# Nanobody mutations at the surface of a HigB toxin

The target is a type II toxin-antitoxin system HigB family toxin from Rhodospirillales.

Target sequence: MRLLGTGVLTALIEREEKNNIRQGEALRGALKTWRLIVRTSMWKKTTEVQAQFGTADHVGNNRMVFNVCGNKYRLVVLFNYIVPVARVRFAGTHSEYDKIDAKTI

Starting nanobody, numbered sequentially along the chain: QVQLQESGGGLVQPGGSLRLSCAASGDTFDRILMGWYRQSPGKQRELVATILKAFGTGHVYSVKGRFTISRENAKNAWYLQMNSLKPEDTGVYYCHALFLNEEQSWGQGTQVTVSS

Structure prediction before any mutation:
């Protein structure tokens, strides 16, 4: 799929590397893998994404939540399966995720 | 370039079991994904099960609880244990690998037939 809105991933990685280099490097590695899988996948529906990412959850309005580095980070991604495109709407810690509305961000 | 070879396919009765094996040869550094796909007659190839580096395993809903993907890094191999087989599981099963350099490798396919 085309992957858009990745600037928030870069910002999170850089912030987390400044706070803790080991954790930031782990996040950078995990997101490199995540980006590649999204770019090389041709998902047609939510259940195909969940088949690939077993912990991914559909939260409404074509948005899925991904867990990264266990439960430390969340991504909210808007999918259009017809174009196709995946747009990252949010990337942050679990506590930052708790402060947003995943259905509308 | 990595070459993949499937084995373990065959004819089995409903409720039976099969174990598929994928052997990888060549340079397997930076393999980030190992998986199994299947293609039923008249349908597109679909993901069955996967192991992702850093994200764990996934399965398509229709096989969850019946199929188990596993790997054996020392043998450069991964497996699909298929239990409680149903006629709708019939198809050609392909092993698959994705690498960090965006290269993909596919096996030649092994036939699984579930019928009385």
């Amino acid at each position: 799929m085309r992957l858009l809105g990745t600037g928030v991933l870069t910002a999170l990685i850089e912030r987390e590397e400044k706070n803790n280099i080991r954790q930031g490097e782990a996040l950078r590695g995990a997101l490199k893998t995540w980006r590649l899988i999204v770019r090389t996948s041709m998902w047609k529906k939510t259940t195909e994404v969940q088949a690939q990412f077993g912990t991914a959850d559909h939260v409404g309005n074509n948005r899925m939540v991904f867990n990264v580095c266990g439960n430390k980070y969340r991504l909210v991604v808007l999918f259009n399966y017809i174009v196709p495109v995946a747009r990252v709407r949010f990337a942050g810690t679990h506590s930052e995720y708790d402060k947003i509305d995943a259905k509308t961000i | 370039q990595v070459q993949l070879q499937e084995s373990g396919g065959g004819l089995v009765q409903p409720g039976g079991s099969l174990r598929l094996s994928c052997a990888a040869s060549g340079d397997t550094f930076d393999r980030i994904l190992m998986g199994w796909y299947r293609q039923s007659p008249g349908k597109q190839r679909e993901l069955v099960a996967t192991i992702l580096k850093a994200f764990g395993t996934g399965h398509v809903y229709s096989v969850k609880g019946r199929f188990t993907i596993s790997r054996e890094n020392a043998k450069n191999a991964w497996y699909l244990q298929m239990n409680s087989l149903k006629p709708e599981d019939t198809g050609v099963y392909y092993c698959h690998a994705l690498f960090l350099n965006e290269e993909q490798s596919w096996g030649q396919g092994t036939q699984v037939t579930v019928s009385s």

None of these binders has been made or assayed, so every structure and binding effect is a prediction.

## CDR2 and the core of the interface

What does p.Thr50Phe do to the starting design, the first running best or "parent"?

Result: Predicted binding is weaker. The binder's Thr50, in CDR2, rests against target Gln52 and hydrogen-bonds to it, whereas the variant cannot be placed reliably. Phenylalanine lacks the hydroxyl and may be too bulky here.

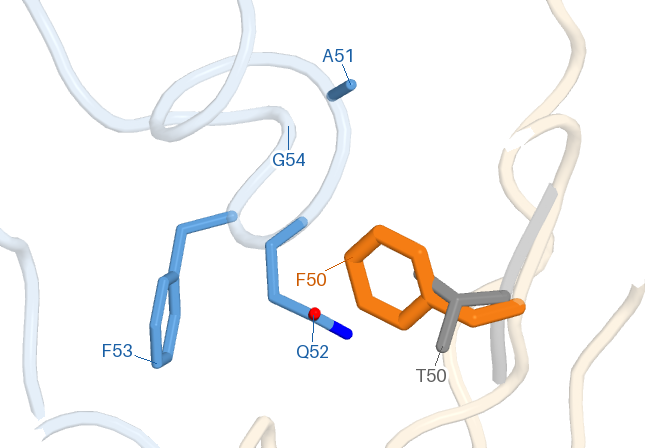
In p.Thr50Phe, overlaid on the parent's pose, the old side chain is gray, the new one orange, and target Ala51, Gln52, Phe53 and Gly54 blue. These views use one predicted model apiece and draw its polar contacts as dashes; the discussion ignores those that don't recur across predictions.

How does p.Leu98Glu fare in CDR3?

Result: The calculation disfavors it. The binder's Leu98 lies against Leu36 and Ile37 on a target helix; with glutamate, the binding arrangement becomes uncertain. Burying a charge against these hydrocarbon side chains is probably costly.

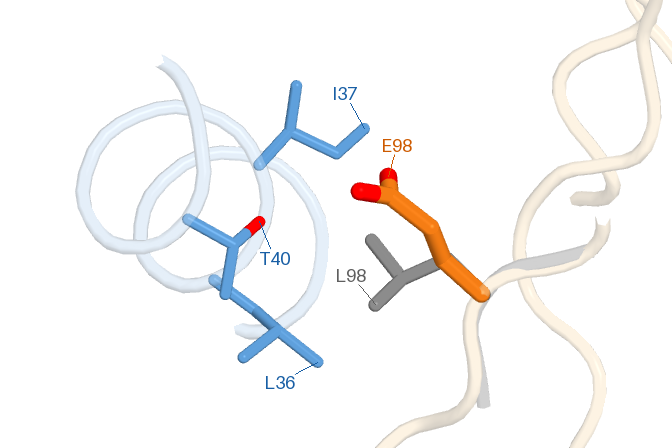
The p.Leu98Glu variant is overlaid on the parent's pose beside target Leu36, Ile37 and Thr40.

What follows from p.Phe55Asp in CDR2?

Result: The variant is predicted to bind worse. The binder's Phe55 nestles among target Ala30, Thr33, Trp34, Phe53 and Val68, a largely hydrophobic pocket. Small, charged aspartate seems a poor substitute, and no dependable complex emerges.

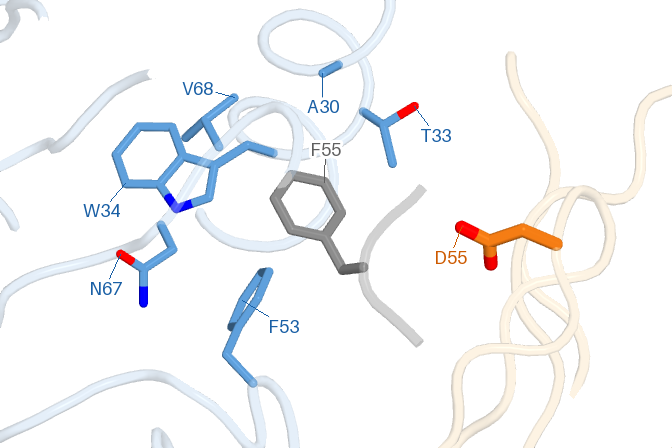
The p.Phe55Asp variant is overlaid on the parent's pose among target Ala30, Thr33, Trp34, Phe53 and Val68.

What happens when p.Ile32Val in CDR1 is combined with p.Leu52Met in CDR2?

Result: Predicted binding is much stronger, and this becomes the parent. At binder position 32, isoleucine meets target Thr33 and Leu36, while the shorter valine keeps mainly Leu36. At binder position 52, methionine retains leucine's contacts with target Ile37 and Phe53 and adds Gln52. Its flexible chain may fit better, but neither mutation can be credited alone.

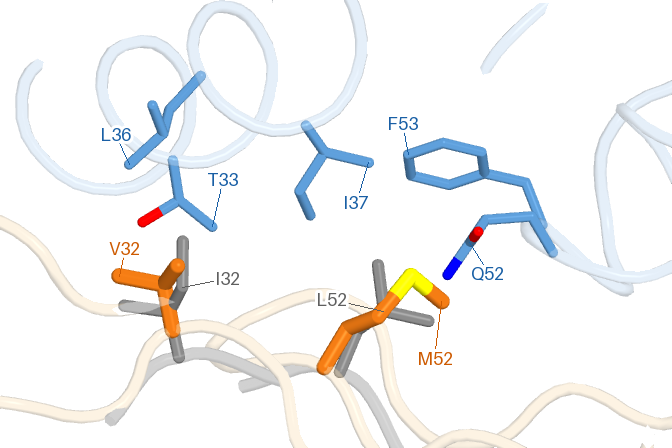
The p.Ile32Val and p.Leu52Met mutations appear with target Thr33, Leu36, Ile37, Gln52 and Phe53.

## The edges of the interface

What is the effect of p.Gly58Ala in CDR2?

Result: The calculation strongly disfavors it. The binder's Gly58 only grazes target Ala51 and Gln52, yet adding a methyl group leaves no trustworthy placement. The neighboring binder residue, His59, hydrogen-bonds backbone to backbone with target Ala51, and that close approach may depend on glycine's size or flexibility.

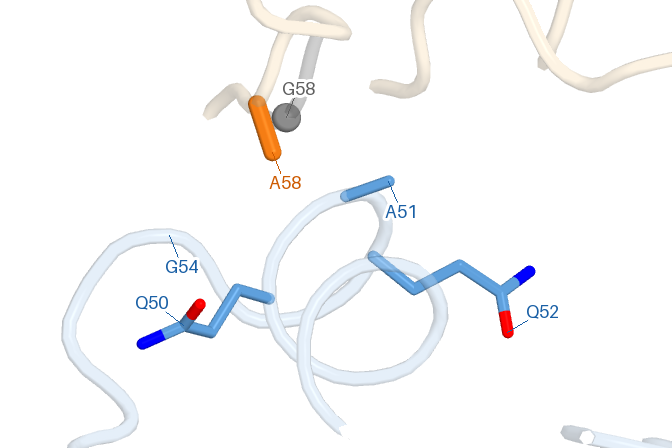
The p.Gly58Ala mutation is shown near target Gln50, Ala51, Gln52 and Gly54.

How does p.Gln104Glu in CDR3 compare with the parent?

Result: It is predicted to bind worse. Both side chains merely brush target Thr40. Elsewhere, the binder's Thr50 and Met52 lose their packing with target Gln52, and Thr50's hydrogen bond shifts to that residue's backbone. The local contacts do not explain why the added charge matters.

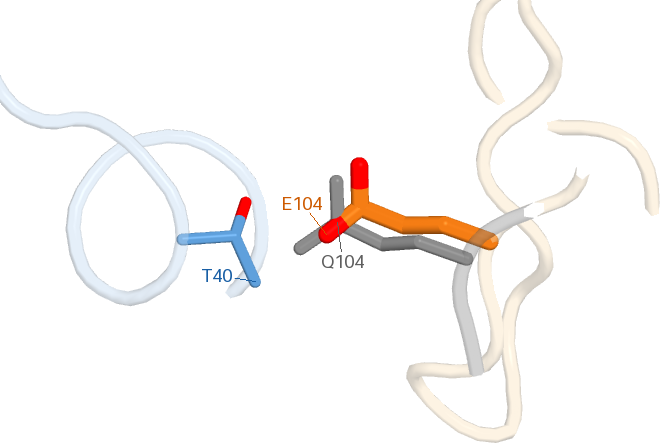
The p.Gln104Glu mutation is shown beside target Thr40.

What about p.Glu102Gly, also in CDR3?

Result: Predicted binding is stronger, and the mutation joins the parent. The binder's Glu102 lies against target Leu36 and forms a salt bridge with Arg39; glycine keeps only a faint contact with Leu36. Lost contacts do not explain a gain, though an exposed salt bridge can be worth little and glycine may let the loop relax.

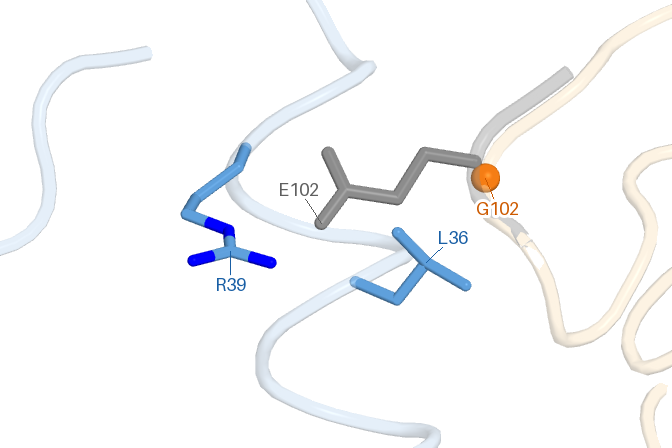
The p.Glu102Gly mutation appears with target Leu36 and Arg39.

## CDR1 beside the target helix

What does p.Val32Thr change?

Result: Predicted binding is about the same, so valine stays. In the current parent, the binder's Val32 only skims target Thr33 and Leu36. Similarly shaped threonine rests against Thr33 and hydrogen-bonds to it. CDR2 gains backbone hydrogen bonds to target Cys69 and Gly54, but losses such as the binder's Met52 contact with target Ile37 may offset them.

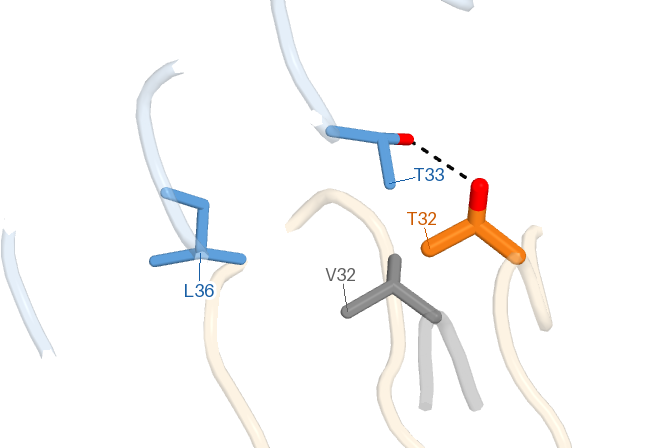
The p.Val32Thr mutation is shown with target Thr33 and Leu36.

And p.Val32Asn at the same position?

Result: This one is disfavored by the calculation. Valine's light contacts give way to no consistent contact at all, and the binder's Met52 loses target Ile37 and Gln52. Since threonine is tolerated, polarity alone is an unlikely cause; the branching close to the backbone shared by isoleucine, valine and threonine may matter more.

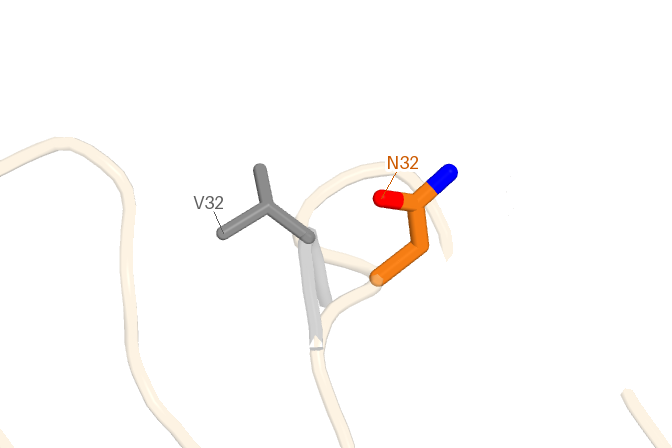
For p.Val32Asn, the parent is overlaid on the new pose, with no target residue near enough to draw.

## CDR2 and the neighboring loops

What comes of p.Phe55Tyr?

Result: Predicted binding is much weaker. Tyrosine keeps phenylalanine's contacts with target Trp34, Phe53 and Val68 and hydrogen-bonds to the backbone of Ala30, but it loses the packing with Ala30 and Thr33. The hydroxyl probably shifts the ring in a snug pocket, at a cost the new bond cannot repay.

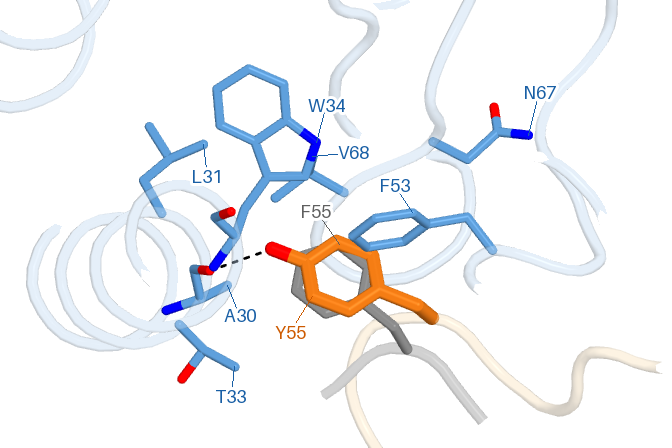
The p.Phe55Tyr mutation sits among target Ala30, Thr33, Trp34, Phe53 and Val68.

How do p.Leu33Phe in CDR1 and p.Ala54Gln in CDR2 fare together?

Result: The pair is predicted to bind far worse. At binder position 33, phenylalanine trades leucine's contact with target Ile37 for Gln52, and the binder's Thr50 loses its hold on Gln52. At binder position 54, glutamine keeps alanine's contact with target Ala30 and adds a hydrogen bond to Thr33. The ring may crowd the interface, but the two effects cannot be separated.

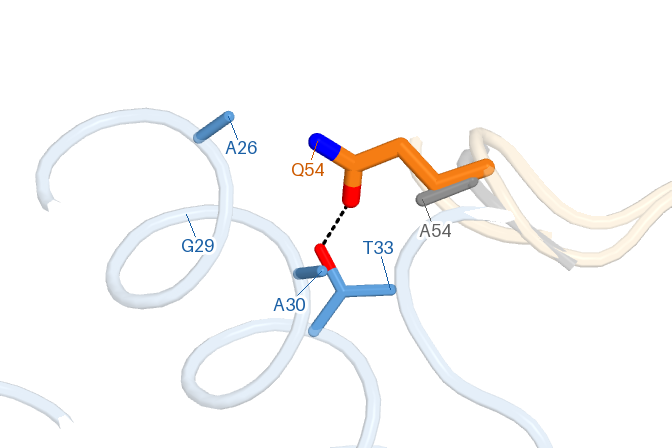
The p.Ala54Gln mutation is shown with target Ala26, Gly29, Ala30 and Thr33.

What does p.Gly58Arg do?

Result: Predicted binding is far weaker. Arginine presses against target Ala51, Gln52 and Gly54, which glycine only grazes, but the backbone hydrogen bond between binder His59 and target Ala51 disappears. The side chain seems to prop the two backbones apart.

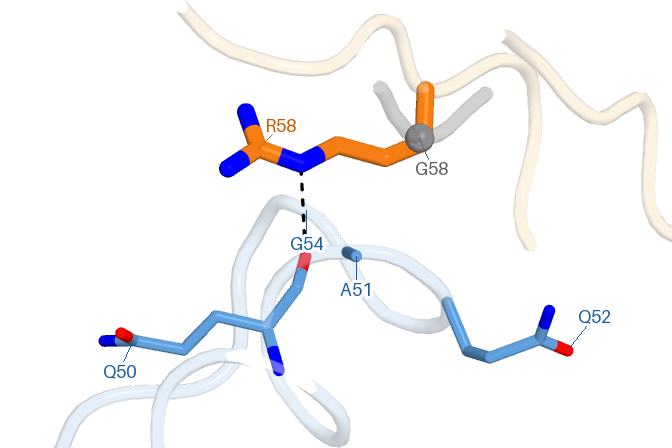
The p.Gly58Arg mutation appears beside target Gln50, Ala51, Gln52 and Gly54.

What is the joint effect of p.Lys53Met in CDR2 and p.Leu100Glu in CDR3?

Result: The calculation is essentially indifferent, and neither is kept. The binder's Lys53 skims target Thr33, while methionine finds no lasting partner. The binder's Leu100 lies against target Lys32, while glutamate only brushes Leu36 and forms no salt bridge. Both positions seem peripheral, although opposing effects could cancel.

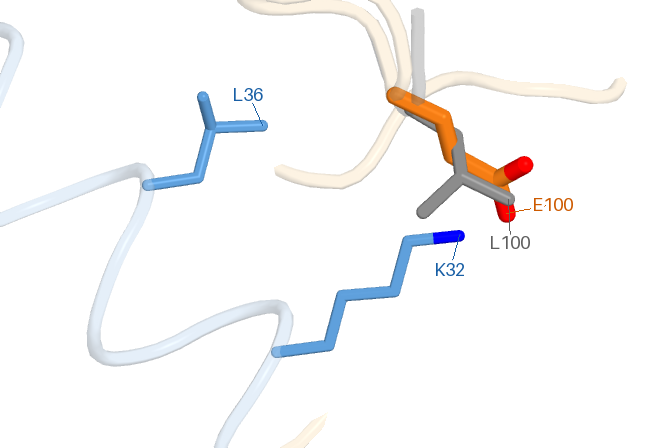
The p.Leu100Glu mutation is shown with target Lys32 and Leu36.

How does p.Ala54His fare?

Result: It is predicted to bind better and becomes the parent. Histidine keeps alanine's contact with target Ala30, extends to Gly29 and hydrogen-bonds to Thr33, although the binder's Thr50 lets go of target Gln52. A flat, polar ring plausibly suits this stretch of small helix residues. Glutamine also bonds to Thr33 in the paired trial, so that bond alone does not guarantee a gain.

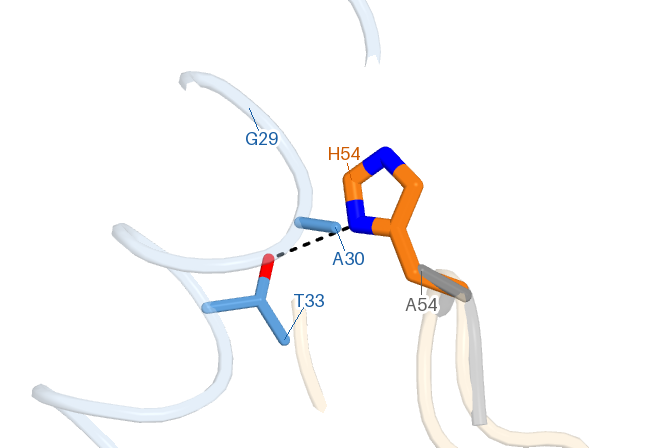
The p.Ala54His mutation appears with target Gly29, Ala30 and Thr33.

What happens with p.Met52Trp?

Result: The calculation disfavors it heavily. The binder's Met52 fits among target Ile37, Gln52 and Phe53, but with tryptophan the model cannot settle on a credible complex. The rigid indole is probably too large for a space that accepts leucine or methionine.

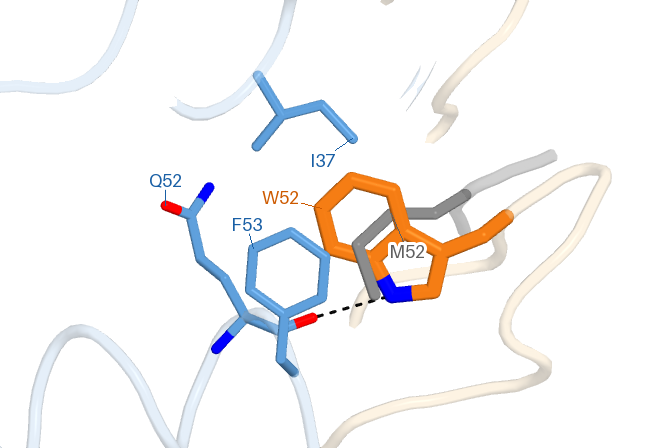
The p.Met52Trp mutation is shown near target Ile37, Gln52 and Phe53.

What does p.Phe55Asp do in the current parent?

Result: Predicted binding is much weaker. The binder's Phe55 still occupies the pocket lined by target Ala30, Thr33, Trp34, Phe53 and Val68, and aspartate again leaves the placement uncertain. The accumulated mutations apparently cannot replace this hydrophobic anchor.

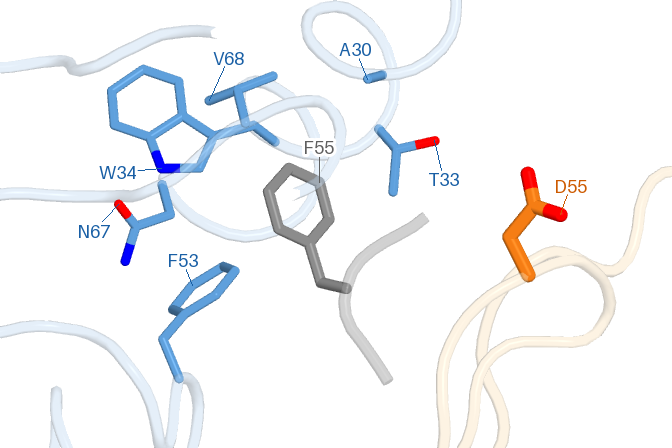
The p.Phe55Asp variant is overlaid on the current parent's pose among target Ala30, Thr33, Trp34, Phe53 and Val68.

How does p.Gly58Leu compare?

Result: It is predicted to bind much worse. Leucine contacts target Ala51 and Gln52 more fully than glycine does, but the binder's Leu47 and His59 lose their packing and backbone bond, respectively, with Ala51. The binder's Met52 also loses target Phe53. Together with alanine and arginine, this suggests there is little room for any side chain.

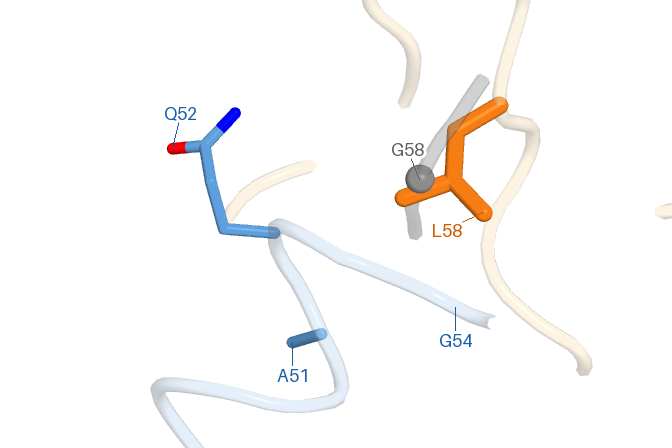
The p.Gly58Leu mutation appears beside target Ala51, Gln52 and Gly54.

What follows from p.Met52Asn?

Result: Predicted binding is far weaker. Methionine's contacts with target Ile37, Gln52 and Phe53 vanish, leaving asparagine just within reach of Thr33. A short polar amide probably leaves this hydrophobic space unfilled.

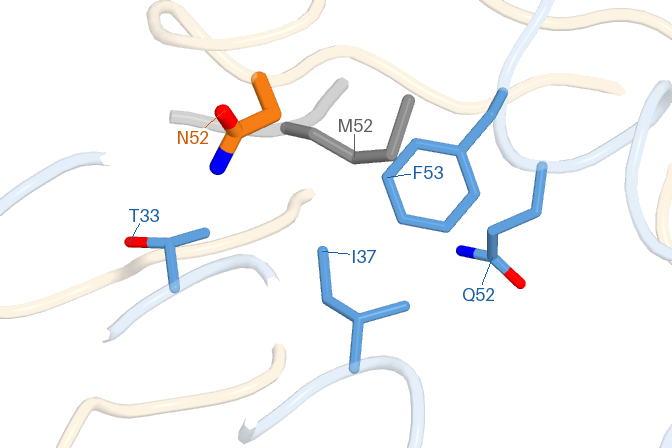
The p.Met52Asn mutation is shown with target Thr33, Ile37, Gln52 and Phe53.

What does p.Phe99Val do in CDR3?

Result: Predicted binding is essentially unchanged, so phenylalanine stays. Either side chain only skims target Leu36, which suggests a minor role. The binder's Thr50 regains its packing and hydrogen bond with target Gln52, without a net benefit.

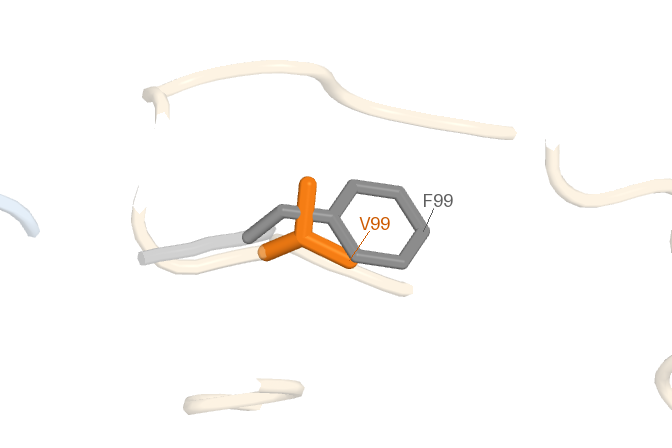
The p.Phe99Val mutation is shown with no target residue close enough to draw.

## The whole interface

The best design carries p.Ile32Val, p.Leu52Met, p.Ala54His and p.Glu102Gly. It is predicted to bind much better than the starting nanobody, with a confidently modelled interface.

Final sequence: QVQLQESGGGLVQPGGSLRLSCAASGDTFDRVLMGWYRQSPGKQRELVATIMKHFGTGHVYSVKGRFTISRENAKNAWYLQMNSLKPEDTGVYYCHALFLNGEQSWGQGTQVTVSS

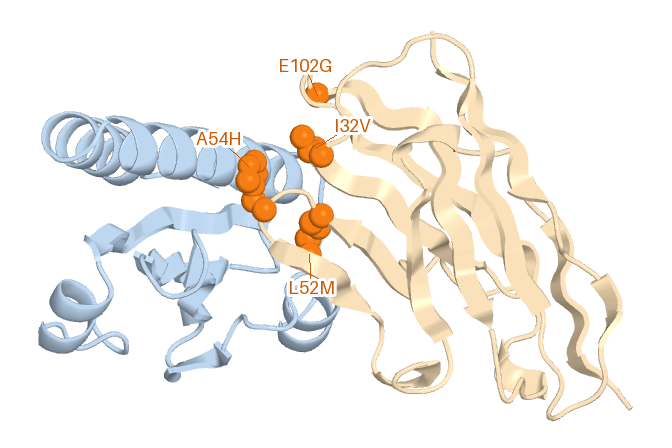
The final complex shows the target in pale blue, the binder in pale orange and the mutated side chains as orange spheres.

The predictions favor a hydrophobic core, largely supplied by CDR2. Binder position 55 prefers phenylalanine in the pocket around target Trp34, Phe53 and Val68. Position 52 needs a medium-sized nonpolar chain such as methionine against target Ile37 and Phe53, and the binder's Leu33 and Leu98 also cover Ile37. Histidine at binder position 54 meets target Gly29, Ala30 and Thr33, while glycine at 58 appears to let His59 pair with the backbone of target Ala51.

At the binder's margins, the calculation favors valine or threonine at 32 and glycine over glutamate at 102. It disfavors acidic residues at 55, 98 and 104, tyrosine at 55, phenylalanine at 50, tryptophan at 52, asparagine at 32 or 52, and every side chain tried at 58. Above all, it favors a close fit in the core, and an extra contact seldom makes up for disturbing that fit.